# Editing a minibinder against a SnoaL-like domain

The starting design is a 91-residue minibinder that lays two helices across the strands of its target, a SnoaL-like domain from Rhodobacterales.

Target: MTASAAEIYQAFLDEGSRMIMAGDFAAVARRMVYPQTMETSDGVLFYDDPSDMERAAASFRAFLATMGATDYHRLCVFAEIDADGTGIFGEHTTYIIRGGQFAVPPYRNRMWLRLDDGVWRGAGLAAAVSNHVCTILAPEQLRAARGLQA

Starting design: NKKDTLMLYYLSFQLIHLFKGKMSKKDFREMVELMWQLRKAMEKADENNSDETQKEIKKLKKKLKKLLKKLGGDFKDDKKYKELMEFLKKN

A model of the two together, with the target as the first chain:
């Protein structure tokens, strides 16, 4: 093994950030394990369908656009590999930047990666930020999950 | 304590993998919600530990333990299931 857990974690983040900013949401969804959860400090959603993940990624990209975000960077704080080598758990900080300033306060995340057929895939994410501050969980998906119909 | 909170995040993510396709969507959703609530209660206690926050953690641990016992018969020998059950029994 030539790459450390932190290097694998960081590369996954960088690839995902690039895909989000480029609008390649199908690629985002293909690099995930299903089912999985994603959460904020005030909500949690379960994803068992890649198309739901595509819509969530599209919603988040739209949020970045409404904020005028010019950069979306995520930096690994630590990552540890399981004894059997099939999982990586770690933390990273998310920076959303508009013209050299933070568009939202930087926030920490916990993420789980799984090795699936030789490929590291996203298997869970917990962001320490309110969904009202940073719209990680698509509002229509949250409303549907809570049983609220407009 | 922050180490216990991180352990709960780790075990929570692992259980999604363990129970993949093995339970109803309703039960799986309930499990995910209880795990999320417990993690948030533990984070609140990490910031400001009080009798009230400890009561909420104990209540949520009890609910989650009951649900997992209902759902986890085929998994009683699984190492990750056992780790979570031991975690939920600790005060």
């Amino acid at each position: 093994m030539t790459a450390s857990a932190a290097e694998i974690y960081q590369a996954f983040l960088d690839e995902g950030s690039r895909m989000i900013m480029a609008g390649d949401f199908a690629a985002v969804a293909r690099r995930m394990v299903y089912p999985q959860t994603m959460e904020t400090s005030d909500g949690v959603l379960f994803y068992d369908d890649p198309s739901d993940m595509e819509r969530a990624a599209a919603s988040f990209r739209a949020f970045l656009a409404t904020m005028g975000a010019t950069d979306y960077h995520r930096l690994c704080v630590f990552a540890e590999i399981d004894a059997d080598g099939t999982g990586i758990f770690g933390e990273h900080t998310t920076y959303i930047i508009r013209g050299g300033q933070f568009a939202v306060p930087p926030y920490r995340n916990r993420m789980w990666l799984r090795l699936d057929d030789g490929v590291w895939r996203g298997a869970g994410l917990a962001a320490a930020v309110s969904n009202h501050v940073c719209t990680i969980l698509a509002p229509e998906q949250l409303r549907a999950a809570r049983g609220l119909q407009a | 304590n922050k180490k216990d909170t991180l352990m709960l995040y780790y075990l929570s993510f692992q259980l999604i993998h363990l129970f993949k396709g093995k339970m109803s969507k309703k039960d799986f959703r309930e499990m995910v919600e209880l795990m999320w609530q417990l993690r948030k209660a533990m984070e609140k206690a990490d910031e400001n530990n009080s009798d009230e926050t400890q009561k909420e953690i104990k209540k949520l641990k009890k609910k989650l333990k009951k649900l997992l016992k209902k759902l986890g018969g085929d998994f009683k020998d699984d190492k990750k299931y056992k780790e979570l059950m031991e975690f939920l029994k600790k005060n």

On the binder's first helix, Leu6, Tyr9, Tyr10 and Phe13 surround target Phe89, while His17 meets target Arg114. On the second, Trp36 lies against the target's Glu39 to Val44 segment. All structures and changes in binding described here are predictions, not measurements. Each variant is compared with the working design, the best one up to that point.

1. L6Q with I16L is inferior by the score. On the first helix, Leu6 rests on target Phe89 and Arg110, and Ile16 on target Pro35 and Thr37. Both replacements only graze the surface. Looser nonpolar packing is the likely cost, though the edits cannot be judged separately.

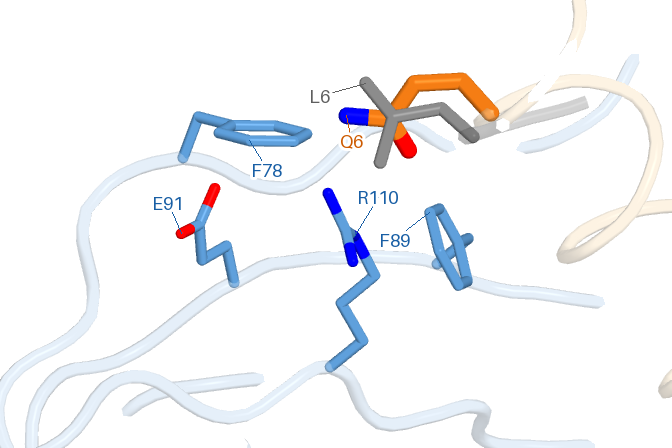
L6Q is shown near target Phe89 and Arg110, with the old side chain gray, the new one orange and target residues blue. The close-ups each come from a single predicted structure, whose polar contacts are dashed; the text follows the consensus of the predictions, so the two can differ.

2. R29L, on the second helix, gives an inferior score. Arg29 only brushes target Ala145, yet with leucine the binder cannot be placed reliably. The contacts do not explain this result.

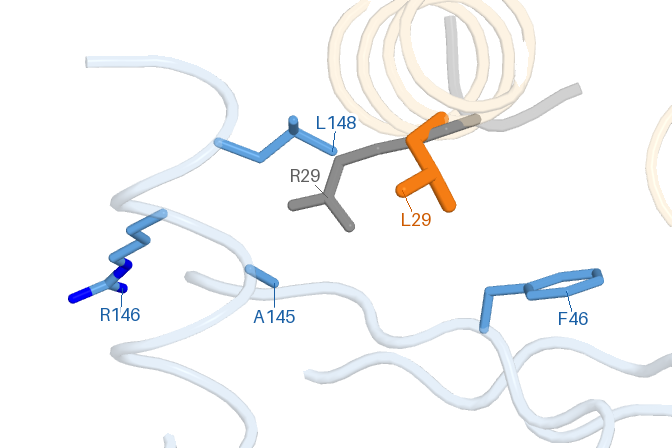
R29L is shown with target Phe46, Ala145 and Leu148.

3. F28L with R29Q leaves the score about level. Leucine takes over the contact of Phe28 with target Phe46, suggesting that a ring is not essential here, and Gln29 hydrogen-bonds to the backbone of target Val44. Elsewhere, Gln14 loses its hydrogen bond to target Asp82. Neither edit is kept.

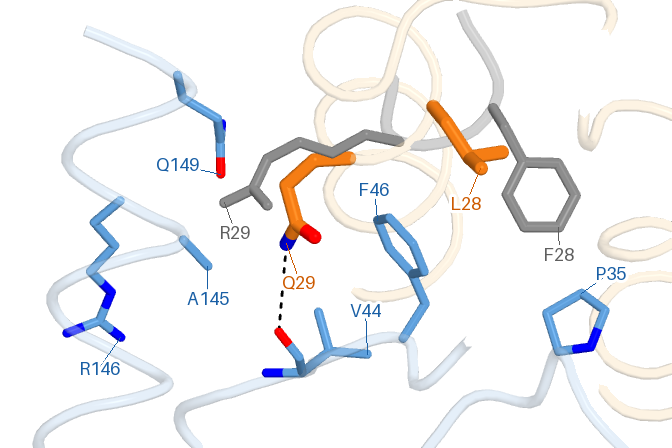
F28L and R29Q appear with target Pro35, Val44 and Phe46.

4. The variant with F13M and H17D scores as inferior. Phe13 ordinarily nestles among target Phe89, Trp112, Gly124 and Leu125, and His17 hydrogen-bonds to target Arg114. With both replaced, no dependable arrangement emerges, and this variant alone cannot show which edit is responsible.

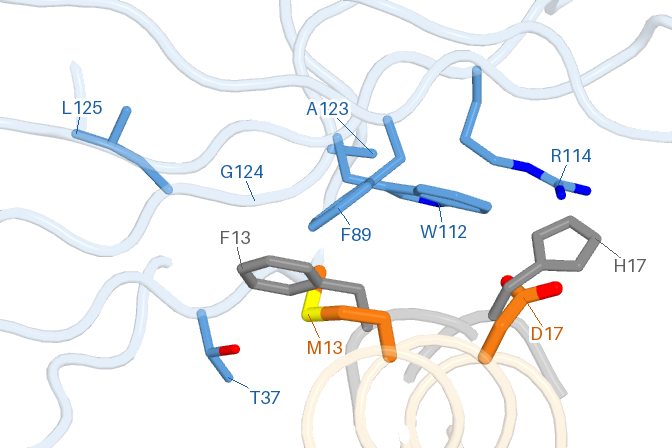
F13M and H17D are drawn with target Phe89, Trp112 and Arg114.

5. Y10R with E33Q is superior by the score. Tyr10 hydrogen-bonds to target Asp82 and touches target Phe89 and Trp112. Arg10 keeps the Phe89 contact and forms a salt bridge with target Glu80, so its long stem and positive tip appear to suit an aromatic patch with an acidic rim. Binder position 33 only skims target Val44 before and after, although its contribution is not isolated. Both edits enter the working design.

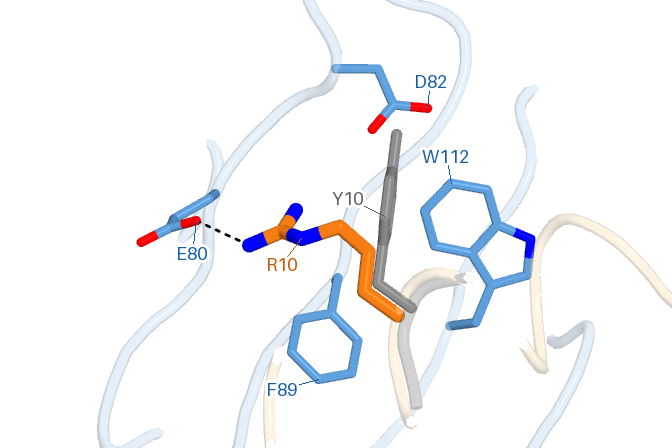
Y10R is shown with target Glu80, Asp82, Phe89 and Trp112.

6. By the score, R10M is inferior. Methionine still lies on target Phe89 but cannot pair with target Glu80. This single edit suggests that positive charge adds something that nonpolar contact alone does not supply.

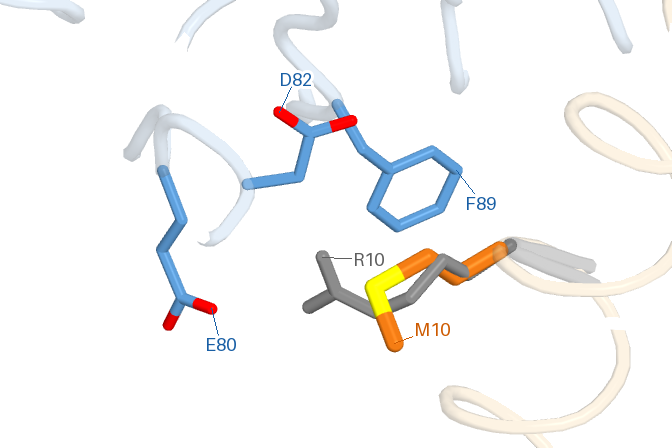
R10M appears beside target Glu80, Asp82 and Phe89.

7. Combining R10Y with R29K yields an inferior score. The restored tyrosine touches target Phe89 and Trp112 but gives up the salt bridge to target Glu80. Arg29, which in the working design now reaches target Phe46 and Asp48, becomes a lysine resting on target Leu148. Either loss could matter.

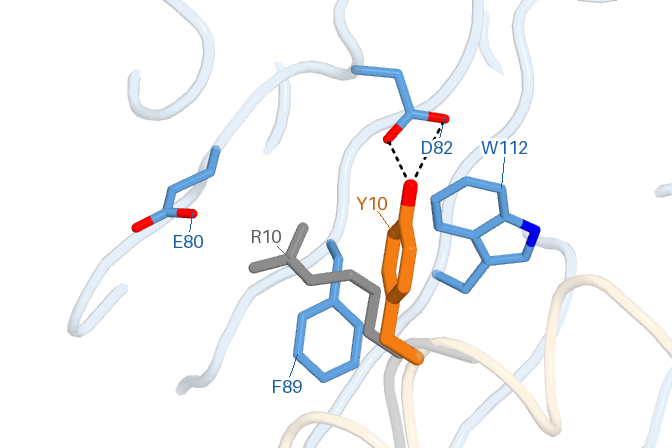
R10Y is drawn with target Glu80, Phe89 and Trp112.

8. Y9H with R29N scores about the same, and neither is adopted. Tyr9 contacts target Phe89, Arg110 and Ala126, whereas His9 concentrates on Arg110 and hydrogen-bonds to it. Asn29 leaves target Phe46 and Asp48 for target Leu148, so the salt bridge from binder position 29 seems dispensable in this combination.

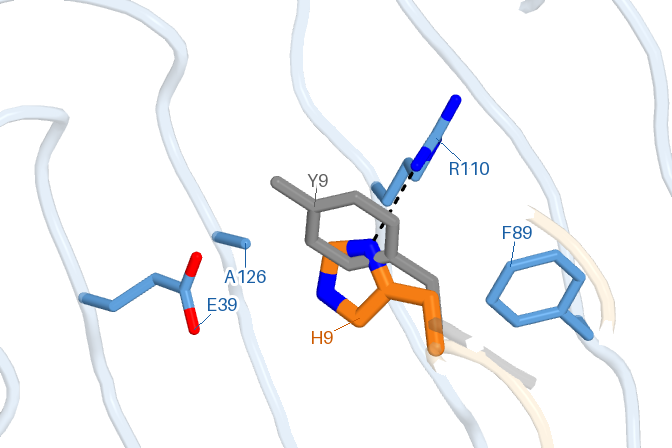
Y9H is shown with target Phe89, Arg110 and Ala126.

9. Together, L6E and W36L are inferior by the score. Glu6 turns a packing contact with target Arg110 into a salt bridge, but binder Glu43 loses its own bridge to that residue. Trp36 spans target Glu39, Asp42, Gly43 and Val44 and hydrogen-bonds to the backbone of target Thr40; leucine retains only Val44. The smaller footprint plausibly contributes.

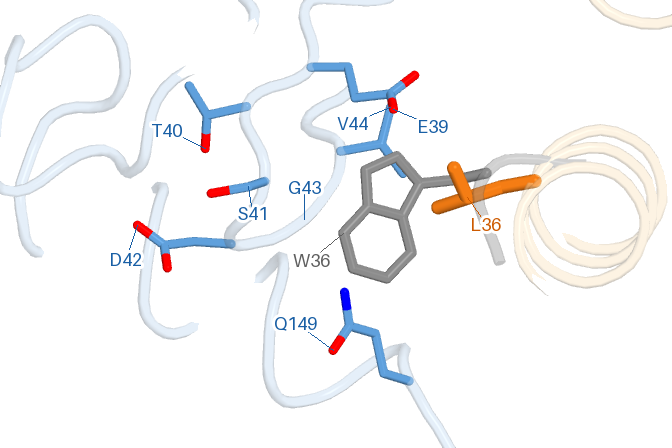
W36L appears with the target segment from Glu39 to Val44.

10. Q33I with R39F scores as far inferior. Gln33 has only a glancing contact with target Val44, while binder Arg39 forms a salt bridge with target Glu39. The variant has no trustworthy placement. Losing that charge pair is a reasonable explanation, but neither edit is tested alone.

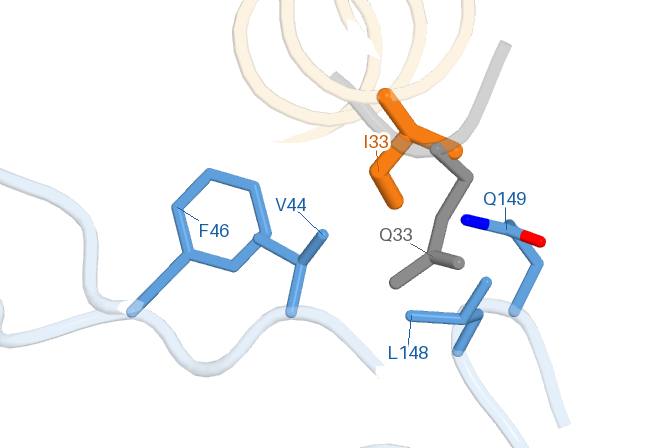
Q33I is drawn near target Val44 and Phe46.

11. Y9H alone leaves the score essentially unchanged. Histidine again exchanges tyrosine's broader packing for contact and a hydrogen bond with target Arg110, apparently an even trade. The working design retains Tyr9.

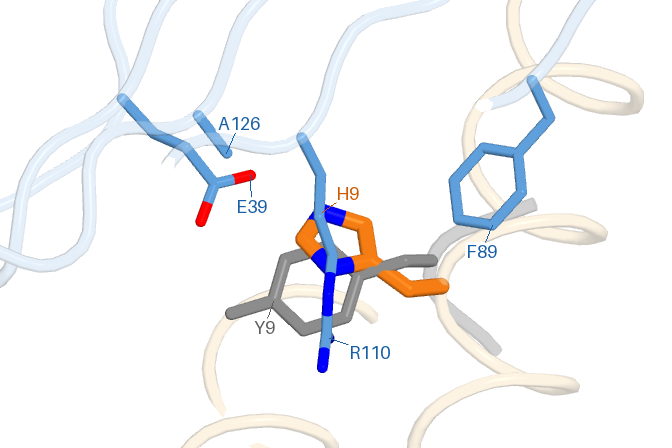
Y9H appears among target Glu39, Phe89, Arg110 and Ala126.

12. With R10K, the score is comparable, and Arg10 stays. Lysine preserves the contact with target Phe89 without the salt bridge to target Glu80. Since uncharged methionine fares worse, a positive charge near this acidic rim may matter more than one particular bridge.

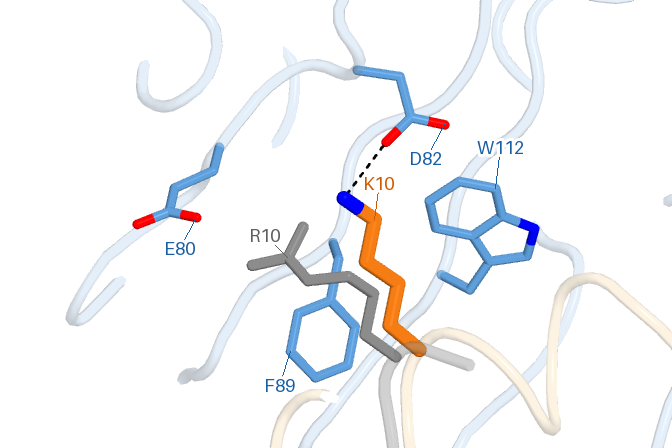
R10K is shown with target Glu80, Asp82 and Phe89.

13. The variant with Q14R and K20R scores as superior. Arg14 stays against target Trp112 but lacks glutamine's hydrogen bond to target Asp82. In the binder's loop, Lys20 touches target Pro35 and bonds to the backbone of target Tyr34. Arg20 instead stretches along target Val33, Tyr34 and Pro35 and bonds to the backbones of target Pro35 and Ala123. Arginine's branched tip can donate hydrogen bonds in several directions, which may help here, although the gain belongs to the pair. Both edits are carried forward.

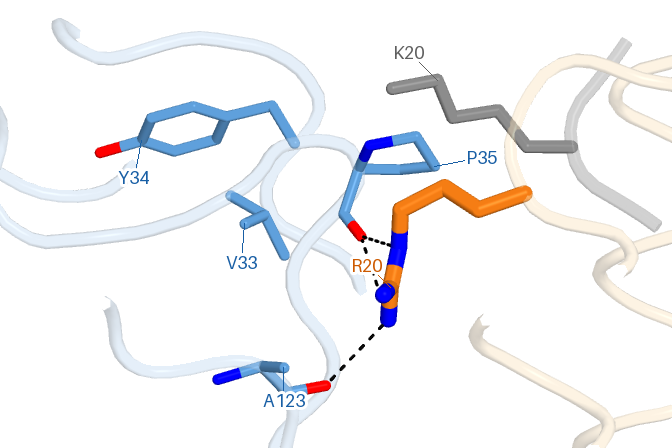
K20R is drawn with target Val33, Tyr34, Pro35 and Ala123.

14. K40Q makes little difference to the score and is not kept. In the working design, Lys40 on the second helix only grazes target Thr40 and Ser41, and glutamine does likewise. The position appears tolerant of losing its charge.

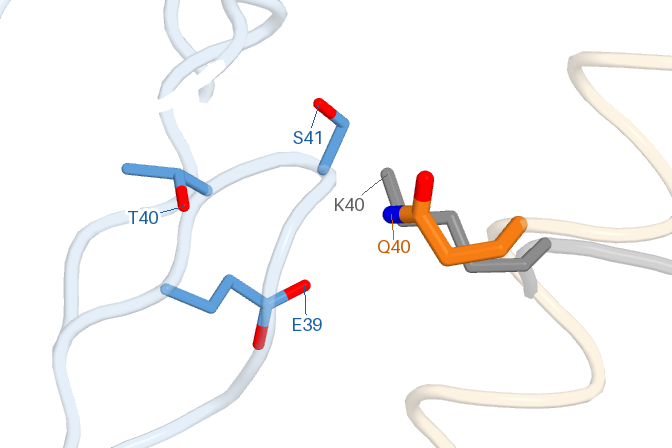
K40Q appears beside target Glu39, Thr40 and Ser41.

15. By the score, F13L with R20K is far inferior. Leu13 still meets target Phe89 and Trp112 but no longer reaches target Gly124. Lys20 keeps only a contact with target Pro35 and forfeits arginine's backbone hydrogen bonds. The thinner contacts at both sites may contribute.

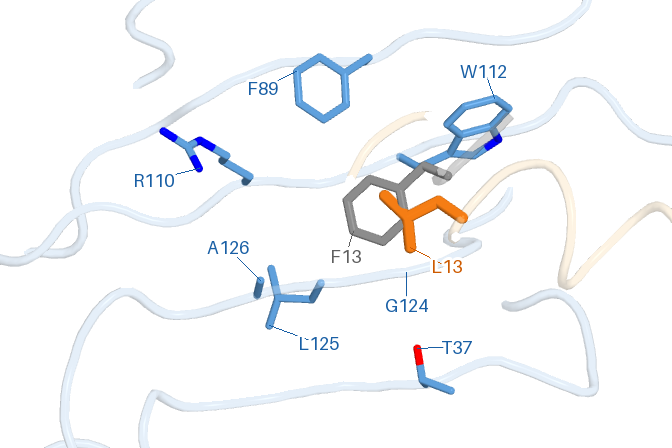
F13L is shown with target Phe89, Trp112 and Gly124.

16. Pairing F13K with R29I produces a far inferior score. The edits remove the ring that sits on target Phe89 and Trp112 and the arginine that reaches target Phe46 and Asp48, and no reliable complex is predicted. A charge in the largely nonpolar site of Phe13 is probably costly, but the earlier R29L result means isoleucine may share the blame.

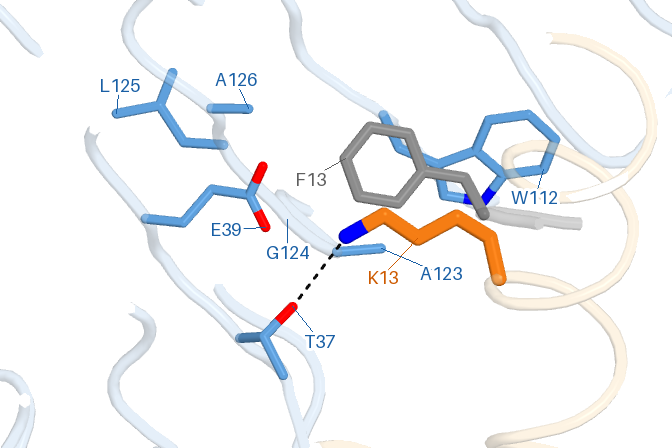
F13K is drawn with target Trp112, Gly124 and Leu125.

17. H17D alone is far superior by the score and joins the working design. Where His17 hydrogen-bonds to target Arg114, Asp17 forms a salt bridge and also contacts target Trp112. Complementary charge is the likely benefit, accompanied by new packing of Phe13 on target Met111 and Arg20 on target Ala123. This casts suspicion on F13M in variant 4, although the surrounding design has since changed.

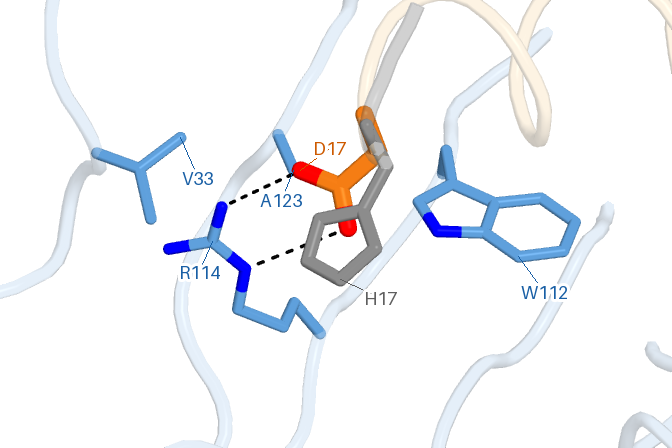
H17D appears with target Trp112, Arg114 and Ala123.

The best design overall carries Y10R, Q14R, H17D, K20R and E33Q. It is far superior to the start by the score, and its interface is predicted with confidence.

Final design: NKKDTLMLYRLSFRLIDLFRGKMSKKDFREMVQLMWQLRKAMEKADENNSDETQKEIKKLKKKLKKLLKKLGGDFKDDKKYKELMEFLKKN

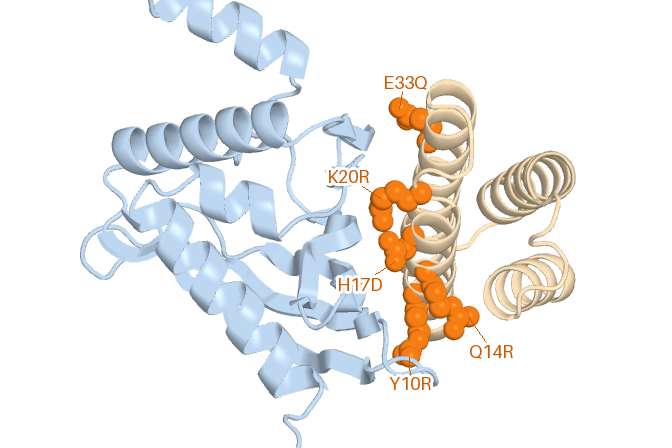
The final complex is shown with the target pale blue, the binder pale orange and the side chains that differ from the start as orange spheres.

Against this target, the predictions favor an aromatic center bordered by matching charges. On the binder's first helix, that means phenylalanine at 13 against target Phe89 and Trp112, arginine or lysine at 10 near target Glu80, and aspartate at 17 facing target Arg114, the clearest gain from a single edit. Arginines at binder positions 14 and 20 are favored as a pair: in the final model, the former bridges to target Asp82 and the latter bonds to the target backbone.

Paired edits suggest, less firmly, keeping binder Leu6, Ile16, Trp36 and Arg39. Histidine at 9, leucine at 28, glutamine or asparagine at 29 and glutamine at 40 appear tolerated. For predicted binding, the changes to avoid are an uncharged residue at 10, a branched nonpolar one at 29 and, judging from combined edits, any smaller or charged replacement for Phe13.